The surface that the binder covers on this DUF433 domain-containing protein is a largely helical patch rich in leucine and alanine, bordered by a loop with accessible backbone groups and a charged stretch near the C terminus. The binder is a nanobody, which meets it with all three CDR loops and part of its framework.

Target sequence: MIEYKAIIKRNPNKRFGKPCVRDTRITVFDVLGWLASGMTIDEIIDDFPELTVDDIKACLAYAADREHKIQHAS

Starting nanobody: EVQLVESGGGLVQPGRSLTLSCAASGSIDSKIMVGWYRQAPGKQRELVAAILNDVTVYADSVKGRFTISRDNAKNSIYLQMNSLRPEDTALYYCARFVFGPEIQAYWGQGTQVTVSS

A model of the two together, with the target as the first chain:
Amino acid sequence: MIEYKAIIKRNPNKRFGKPCVRDTRITVFDVLGWLASGMTIDEIIDDFPELTVDDIKACLAYAADREHKIQHAS
Amino acid sequence: EVQLVESGGGLVQPGRSLTLSCAASGSIDSKIMVGWYRQAPGKQRELVAAILNDVTVYADSVKGRFTISRDNAKNSIYLQMNSLRPEDTALYYCARFVFGPEIQAYWGQGTQVTVSS
């Protein structure tokens, strides 16, 4: 089982309640967007040194687990 | 319309290896998050592995034994499964994710992997 629940938090006073990494203001969608734009783990951590490899992996795990609202591809 | 077709499943003995393949009708490059799920009878579907750019994640139960990879030229996703165990028996699905206002994933009909003596 991939654990992300200790890392990914929601706070209604941050980022309109979007899921953020621990106590930072960095959202799961920020991290996924950076990866999808071509940034590597090392590049992301260089720019945002408060993040760890485990934090970035937790973002993927969150996205994958949260998606039980899924349309089956036929 | 996105179509995903899994293949490579079968009946194998414990300790053996299999490679699952997934052919996608739409583009899947390093900018698209893709993964593999599995569902055993009577259990919920669980994530096995996922990849986006250079980041991979694995379920603890498969870490060190399974490897997800992607071949962008073939528009295909692979799951290398080594040291198979009976508890790996399941229907395996590949999935393609779409990041909109909600995170959505599309997956195919699956390919059966049975690990038994």

Residues are numbered sequentially along each chain, not by an antibody scheme. All structures and outcomes are computed rather than measured, with rankings reflecting how a prediction rates each variant's interface.

## Candidate 1

The change p.Ala105Tyr, in CDR3, ranks about level with the starting design. Alanine only grazes target Ile70 and Gln71, whereas tyrosine lies against target Lys69. Contacts lost at binder Asn53 and Ile103 may offset that gain, and the starting design remains the incumbent, the best so far.

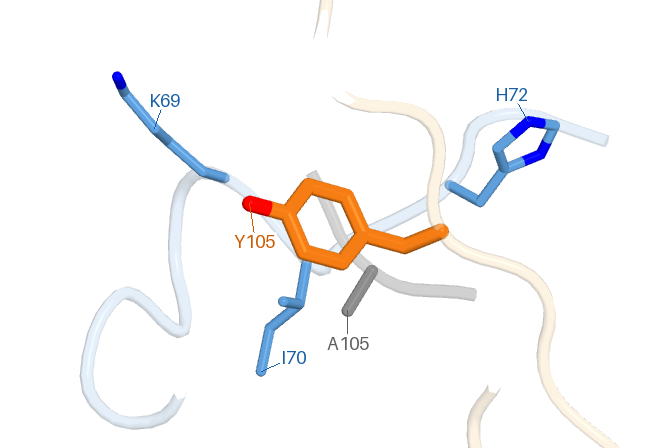
The change p.Ala105Tyr, with the old side chain gray, the new one orange, and target Lys69, Ile70 and His72 blue. Dashes in these pictures mark polar contacts in a single prediction; only those that persist from model to model count as bonds in the text.

## Candidate 2

With p.Leu52Trp in CDR2, the design ranks far worse. Leucine nestles among target Leu32, Leu35 and Leu60, a natural match of aliphatic side chains. The variant cannot be placed reliably on the target, so crowding by the large indole ring is only an inference.

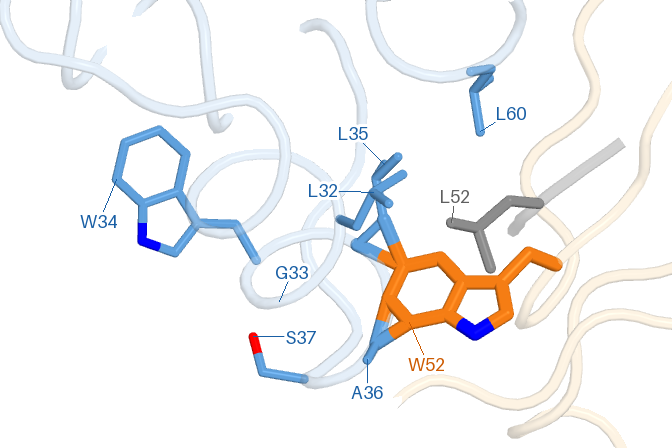
The change p.Leu52Trp beside target Leu32, Leu35, Ala36 and Leu60.

## Candidate 3

The combination p.Ile51Leu/p.Leu52Tyr/p.Phe99Trp ranks far worse and yields no dependable complex. In the incumbent, Ile51 skims target Leu60, while Leu52 and the CDR3 residue Phe99 both meet target Leu32. Another aromatic ring at position 52 is a plausible cause, though the three effects cannot be separated.

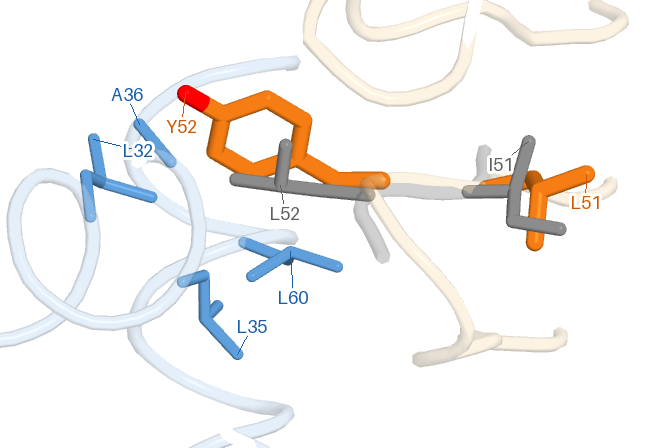
The changes p.Ile51Leu/p.Leu52Tyr with target Leu32, Leu35, Ala36 and Leu60.

## Candidate 4

Introducing p.Thr56Tyr into CDR2 leaves the ranking essentially unchanged, and the incumbent stays. Threonine and tyrosine alike only brush target Lys57, so the larger side chain apparently finds nothing more to cover.

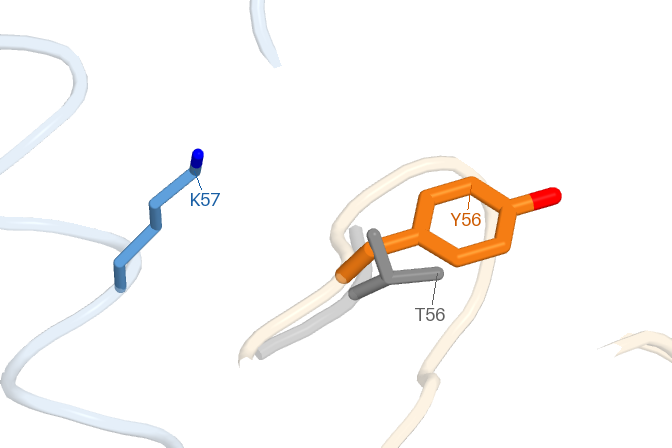
The change p.Thr56Tyr near target Lys57.

## Candidate 5

The candidate carrying p.Asp54Leu/p.Val55Met/p.Ala105Ile ranks worse. In CDR2, Asp54 rests on target Thr40 and Ile41 and hydrogen-bonds to the latter's backbone; nonpolar leucine keeps none of this. Met55 retains valine's partners, and Ile105 reaches target Arg66 as the binder shifts. Losing the loop contact may contribute, but no change is tested alone.

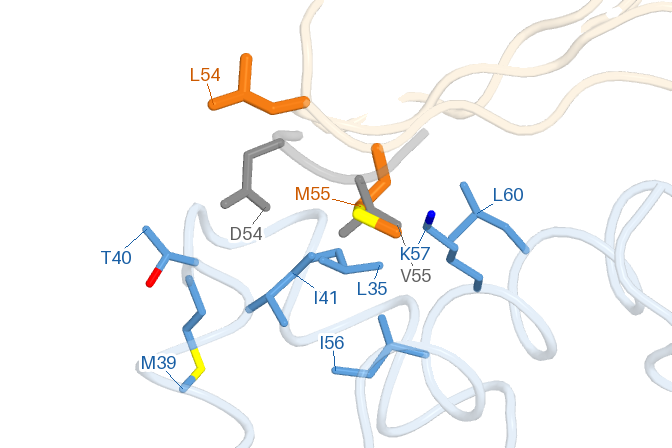
The changes p.Asp54Leu/p.Val55Met with target Leu35, Thr40, Ile41 and Leu60.

## Candidate 6

With p.Ala105Met, the design ranks better and becomes the incumbent. Where alanine made only glancing contact, methionine lies along target Lys69 and Gln71, and its backbone hydrogen-bonds to the backbone of target Ile70 and His72. The long, flexible side chain probably helps settle CDR3 against the target's tail, allowing the main chains to pair.

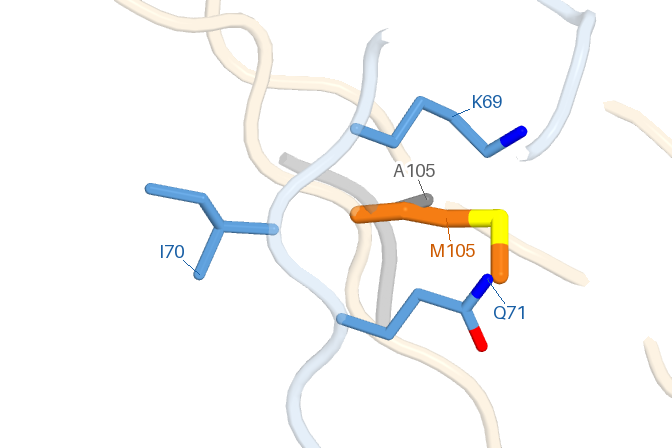
The change p.Ala105Met beside target Lys69, Ile70 and Gln71.

## Candidate 7

Together, p.Ile51Leu/p.Asn53Tyr/p.Phe97His rank far worse than the new incumbent. Binder Asn53, in CDR2, hydrogen-bonds to the backbone of target Gly38 and Met39, and Phe97 in CDR3 covers target Ala64; Ile51 is peripheral. No trustworthy arrangement emerges, but tyrosine seems unlikely to reproduce the compact amide's bonds, and histidine brings polarity to a nonpolar contact.

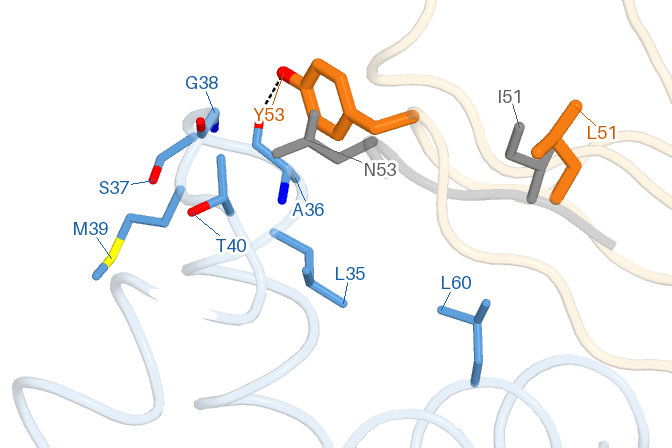
The changes p.Ile51Leu/p.Asn53Tyr with target Leu35, Gly38, Met39 and Leu60.

## Candidate 8

On its own, p.Phe99Trp ranks worse. Tryptophan keeps phenylalanine's contact with target Leu32 and extends to Ala36, but binder Asn53 and Asp54 lose hydrogen bonds to target Gly38 and Ile41. In this setting, fitting the larger ring may come at the expense of CDR2.

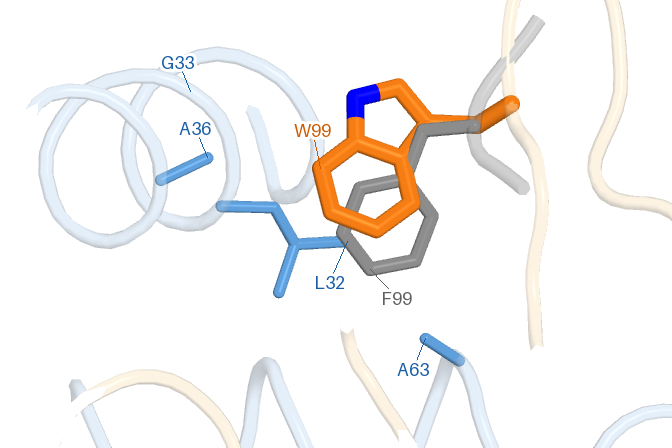
The change p.Phe99Trp near target Leu32, Gly33, Ala36 and Ala63.

## Candidate 9

Adding a hydroxyl through p.Phe97Tyr gives a worse ranking. Both rings sit on target Ala64, so the local contact does not explain the result. Farther away, binder Asp54 lets go of target Thr40 and Ile41, and binder Val55 of target Ile56, suggesting an indirect cost.

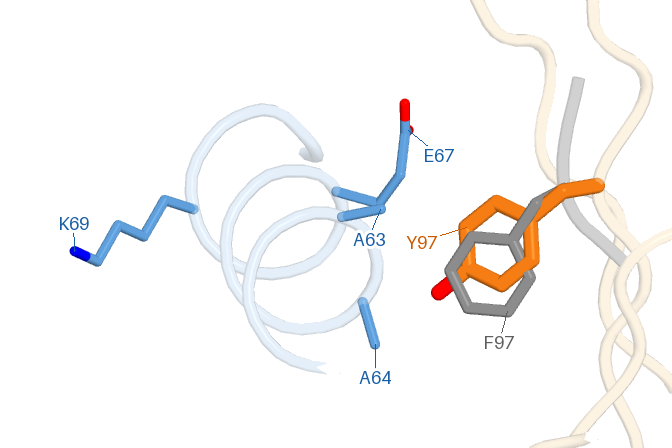
The change p.Phe97Tyr with target Ala63, Ala64, Glu67 and Lys69.

## Candidate 10

The set p.Leu52Ile/p.Asp54Pro/p.Phe99Tyr ranks far worse, and its position on the target is uncertain. The original residues meet the target's leucine cluster and its Thr40 and Ile41. Isoleucine branches closer to the backbone, proline constrains the CDR2 turn, and tyrosine adds a polar group; any of these could spoil the fit.

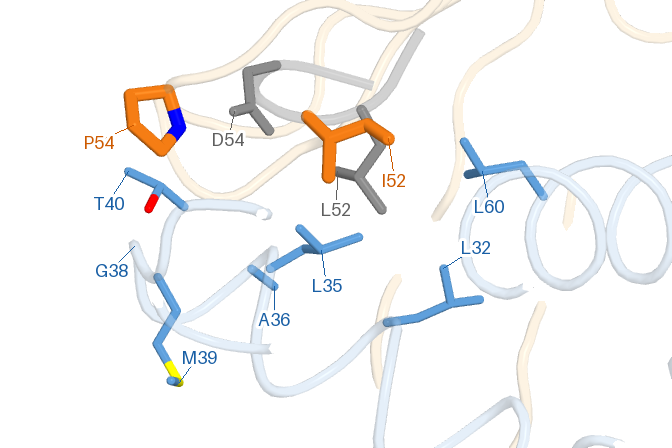
The changes p.Leu52Ile/p.Asp54Pro beside target Leu32, Leu35, Thr40 and Leu60.

## Candidate 11

With p.Asn53Pro/p.Asp54Thr/p.Tyr58Arg, all in CDR2, the ranking is far worse. Each original residue hydrogen-bonds to target backbone: Asn53 at Gly38 and Met39, Asp54 at Ile41, and Tyr58, through its own main chain, at Met1. No reliable complex is predicted, but proline is a likely culprit because it cannot donate a hydrogen bond.

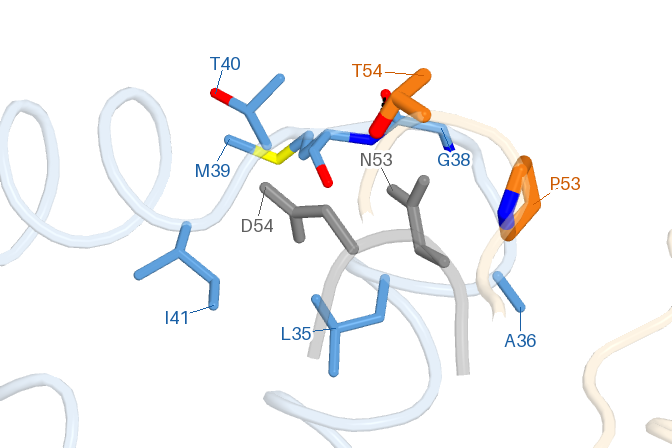
The changes p.Asn53Pro/p.Asp54Thr with target Gly38, Met39, Thr40 and Ile41.

## Candidate 12

The changes p.Val55Pro/p.Tyr58Asn/p.Phe97Asn rank far worse, leaving the binder's placement unresolved. The incumbent's Val55 fills a mostly hydrophobic hollow formed by target Leu35, Ile41, Ile56, Lys57 and Leu60. Proline may distort the loop there, while the asparagines remove aromatic rings, including the one over target Ala64.

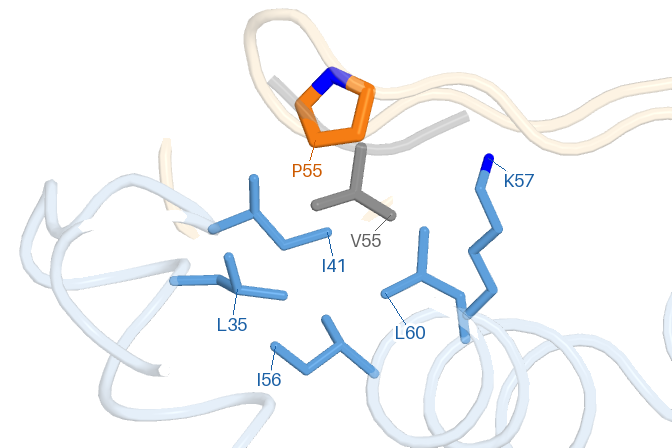
The change p.Val55Pro, overlaid on the earlier design's pose, with target Leu35, Ile41, Ile56 and Leu60.

## Candidate 13

Shortening the side chain with p.Met105Ser ranks worse. Serine hydrogen-bonds to target Gln71 but gives up methionine's packing and backbone pairing along the tail. The binder shifts, gaining framework contacts with target His68 while losing bonds from Asn53 and Asp54. A small polar group seems a poor substitute for extended packing.

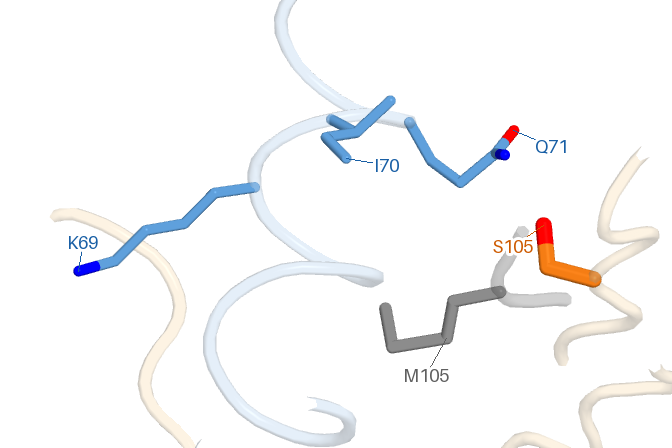
The change p.Met105Ser near target Lys69, Ile70 and Gln71.

## Candidate 14

In CDR1, p.Met33Phe ranks worse. Both side chains touch target Leu60, Ala63 and Ala64. Some contacts appear elsewhere, but binder Thr56 loses a backbone hydrogen bond to target Lys57, and binder Ile103 leaves target Ala63. The rigid ring may adapt less well than methionine, although these mixed effects do not settle the cause.

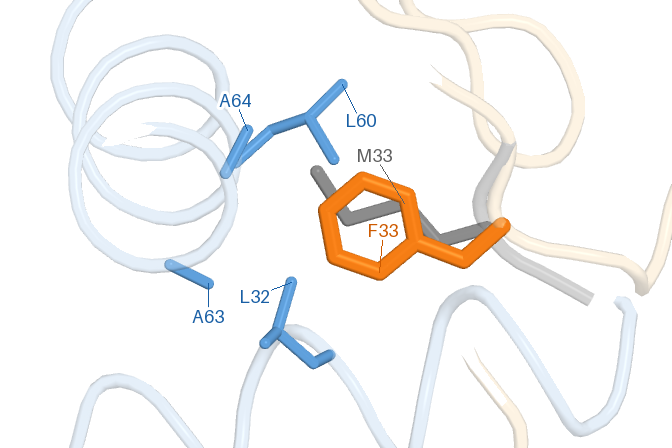
The change p.Met33Phe with target Leu32, Leu60, Ala63 and Ala64.

## Candidate 15

A design with p.Leu52Val ranks far worse. Valine still meets target Leu35 and Leu60 but no longer reaches Leu32, and binder Asp54 loses its hold on target Thr40 and Ile41. Since tryptophan also fares badly here, the site appears to select for leucine's size and shape as well as its hydrophobicity.

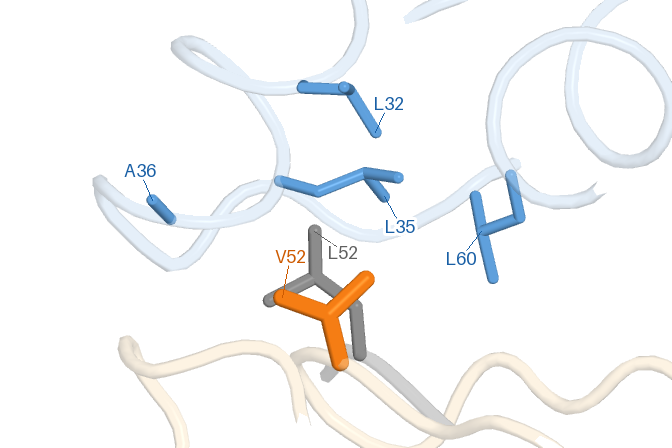
The change p.Leu52Val beside target Leu32, Leu35, Ala36 and Leu60.

## Candidate 16

The CDR3 combination p.Phe97Ile/p.Phe99Trp/p.Met105Tyr ranks better, and all three changes pass into the incumbent. Ile97 adds target Ala63 to the existing Ala64 contact, and Trp99 spreads from target Leu32 to Phe29 and Ala36. Tyr105 abandons methionine's partners to lie against target Ala64, Arg66 and Glu67, hydrogen-bonding to the backbone of Ala63, Ala64 and Arg66. As the binder shifts, its framework Arg45 forms a salt bridge with target Glu67, though Met33, Asn53 and Asp54 give up some contact.

Trp99 alone ranks worse, and Tyr105 alone is neutral in the starting design, so the changes probably cooperate. The smaller Ile97 may make room for tyrosine at the end of the target helix, but no candidate isolates that effect.

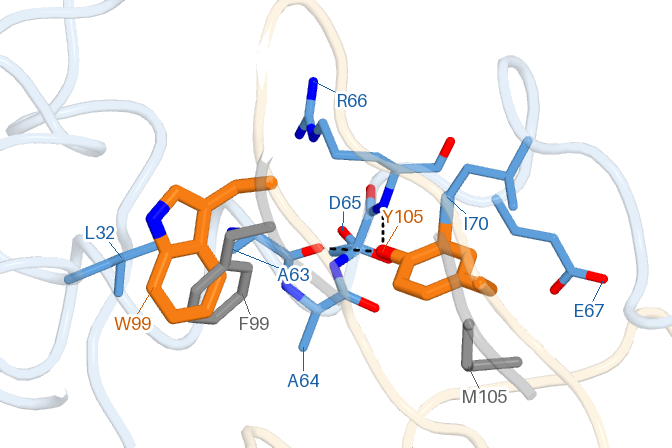
The changes p.Phe99Trp/p.Met105Tyr with target Leu32, Ala63, Ala64, Arg66 and Glu67.

## Candidate 17

Against this incumbent, p.Lys31Tyr/p.Met33Gln/p.Gln104Tyr ranks far worse and produces no convincing complex. Lys31 in CDR1 scarcely reaches target Ala36, and Gln104 in CDR3 has no stable partner, whereas Met33 covers target Leu60 and Ala63. A polar amide on that nonpolar patch is a reasonable suspect, though either tyrosine could also interfere.

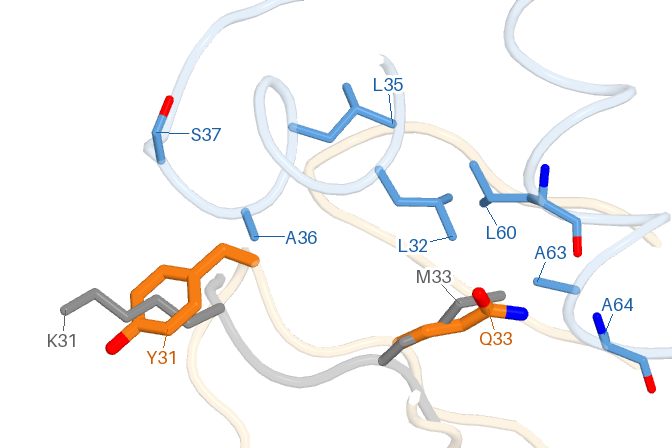
The changes p.Lys31Tyr/p.Met33Gln, overlaid on the earlier design's pose, with target Ala36, Leu60 and Ala63.

## Candidate 18

For p.Thr56Trp/p.Trp99Ile/p.Tyr105Asn, the ranking is far worse. Asn105 loses tyrosine's whole network and merely grazes target Gln71, while Ile99 keeps target Phe29 and Leu32 but misses Ala36. Trp56 gains a backbone hydrogen bond to target Lys57. The contacts point mainly to position 105, where asparagine is presumably too short, without proving it responsible.

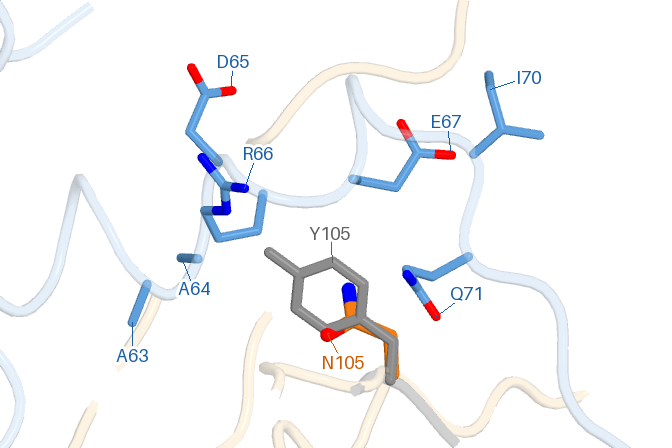
The change p.Tyr105Asn near target Ala63, Ala64, Arg66 and Gln71.

## Candidate 19

The design bearing p.Ser30Asp/p.Met33Ala/p.Tyr105Lys ranks worse. In CDR1, Asp30 loses serine's faint contact with target Leu35 and Ala36, and Ala33 falls short of target Leu60 and Ala63. Lys105 preserves part of tyrosine's role, touching target Ala64 and bonding to the Arg66 backbone, but binder Arg45 loses its salt bridge. New packing elsewhere apparently does not compensate.

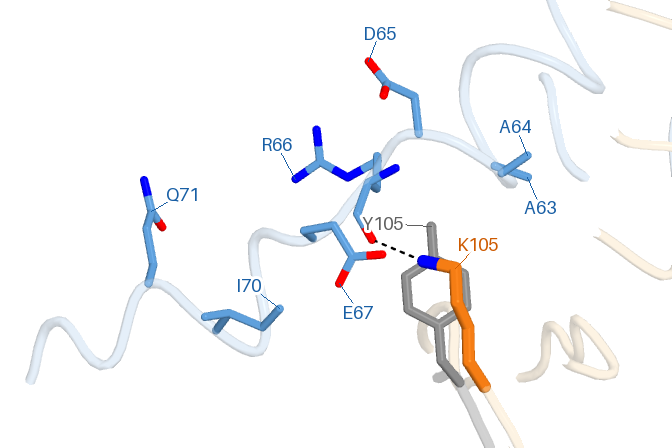
The change p.Tyr105Lys with target Ala63, Ala64, Arg66 and Glu67.

## What the target favors

Candidate 16 is the best design overall. It differs from the start by p.Phe97Ile/p.Phe99Trp/p.Ala105Tyr, ranks far better, and has a confidently predicted interface.

Final nanobody: EVQLVESGGGLVQPGRSLTLSCAASGSIDSKIMVGWYRQAPGKQRELVAAILNDVTVYADSVKGRFTISRDNAKNSIYLQMNSLRPEDTALYYCARIVWGPEIQYYWGQGTQVTVSS

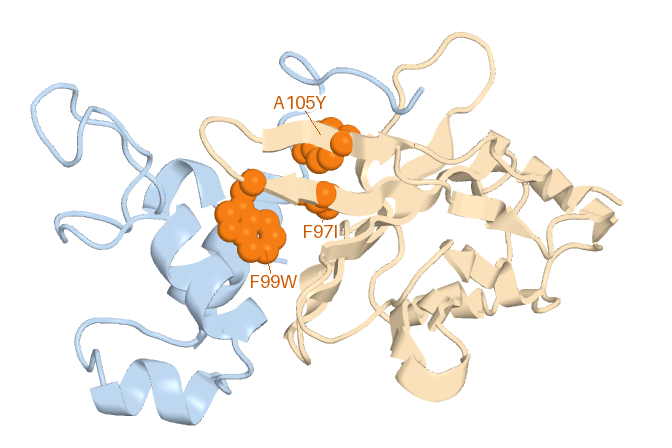
The final complex, with the target pale blue, the binder pale orange, and side chains that differ from the start as orange spheres.

The predictions favor a closely fitted aliphatic core: binder Leu52 among target Leu32, Leu35 and Leu60, Val55 against target Leu35, Ile41 and Leu60, and flexible Met33 over target Leu60 and Ala63. Beside these, binder Asn53 offers a compact hydrogen-bonding group to the target backbone, although positions 53 and 55 are varied only alongside others.

In CDR3, they favor a combination: a branched aliphatic residue at 97 on target Ala63 and Ala64, a broad aromatic at 99 across target Phe29, Leu32 and Ala36, and tyrosine at 105, able both to pack and to bond at the helix end. Binder Ile103 adds packing, and framework Arg45 pairs with target Glu67.

The predictions disfavor enlarging or shrinking binder Leu52, phenylalanine at 33, tyrosine at 97, and tryptophan at 99 without its accompanying changes. Short polar residues at 105 also fare poorly, as, on evidence from combinations only, do prolines at 53 to 55 and small or polar residues at 33.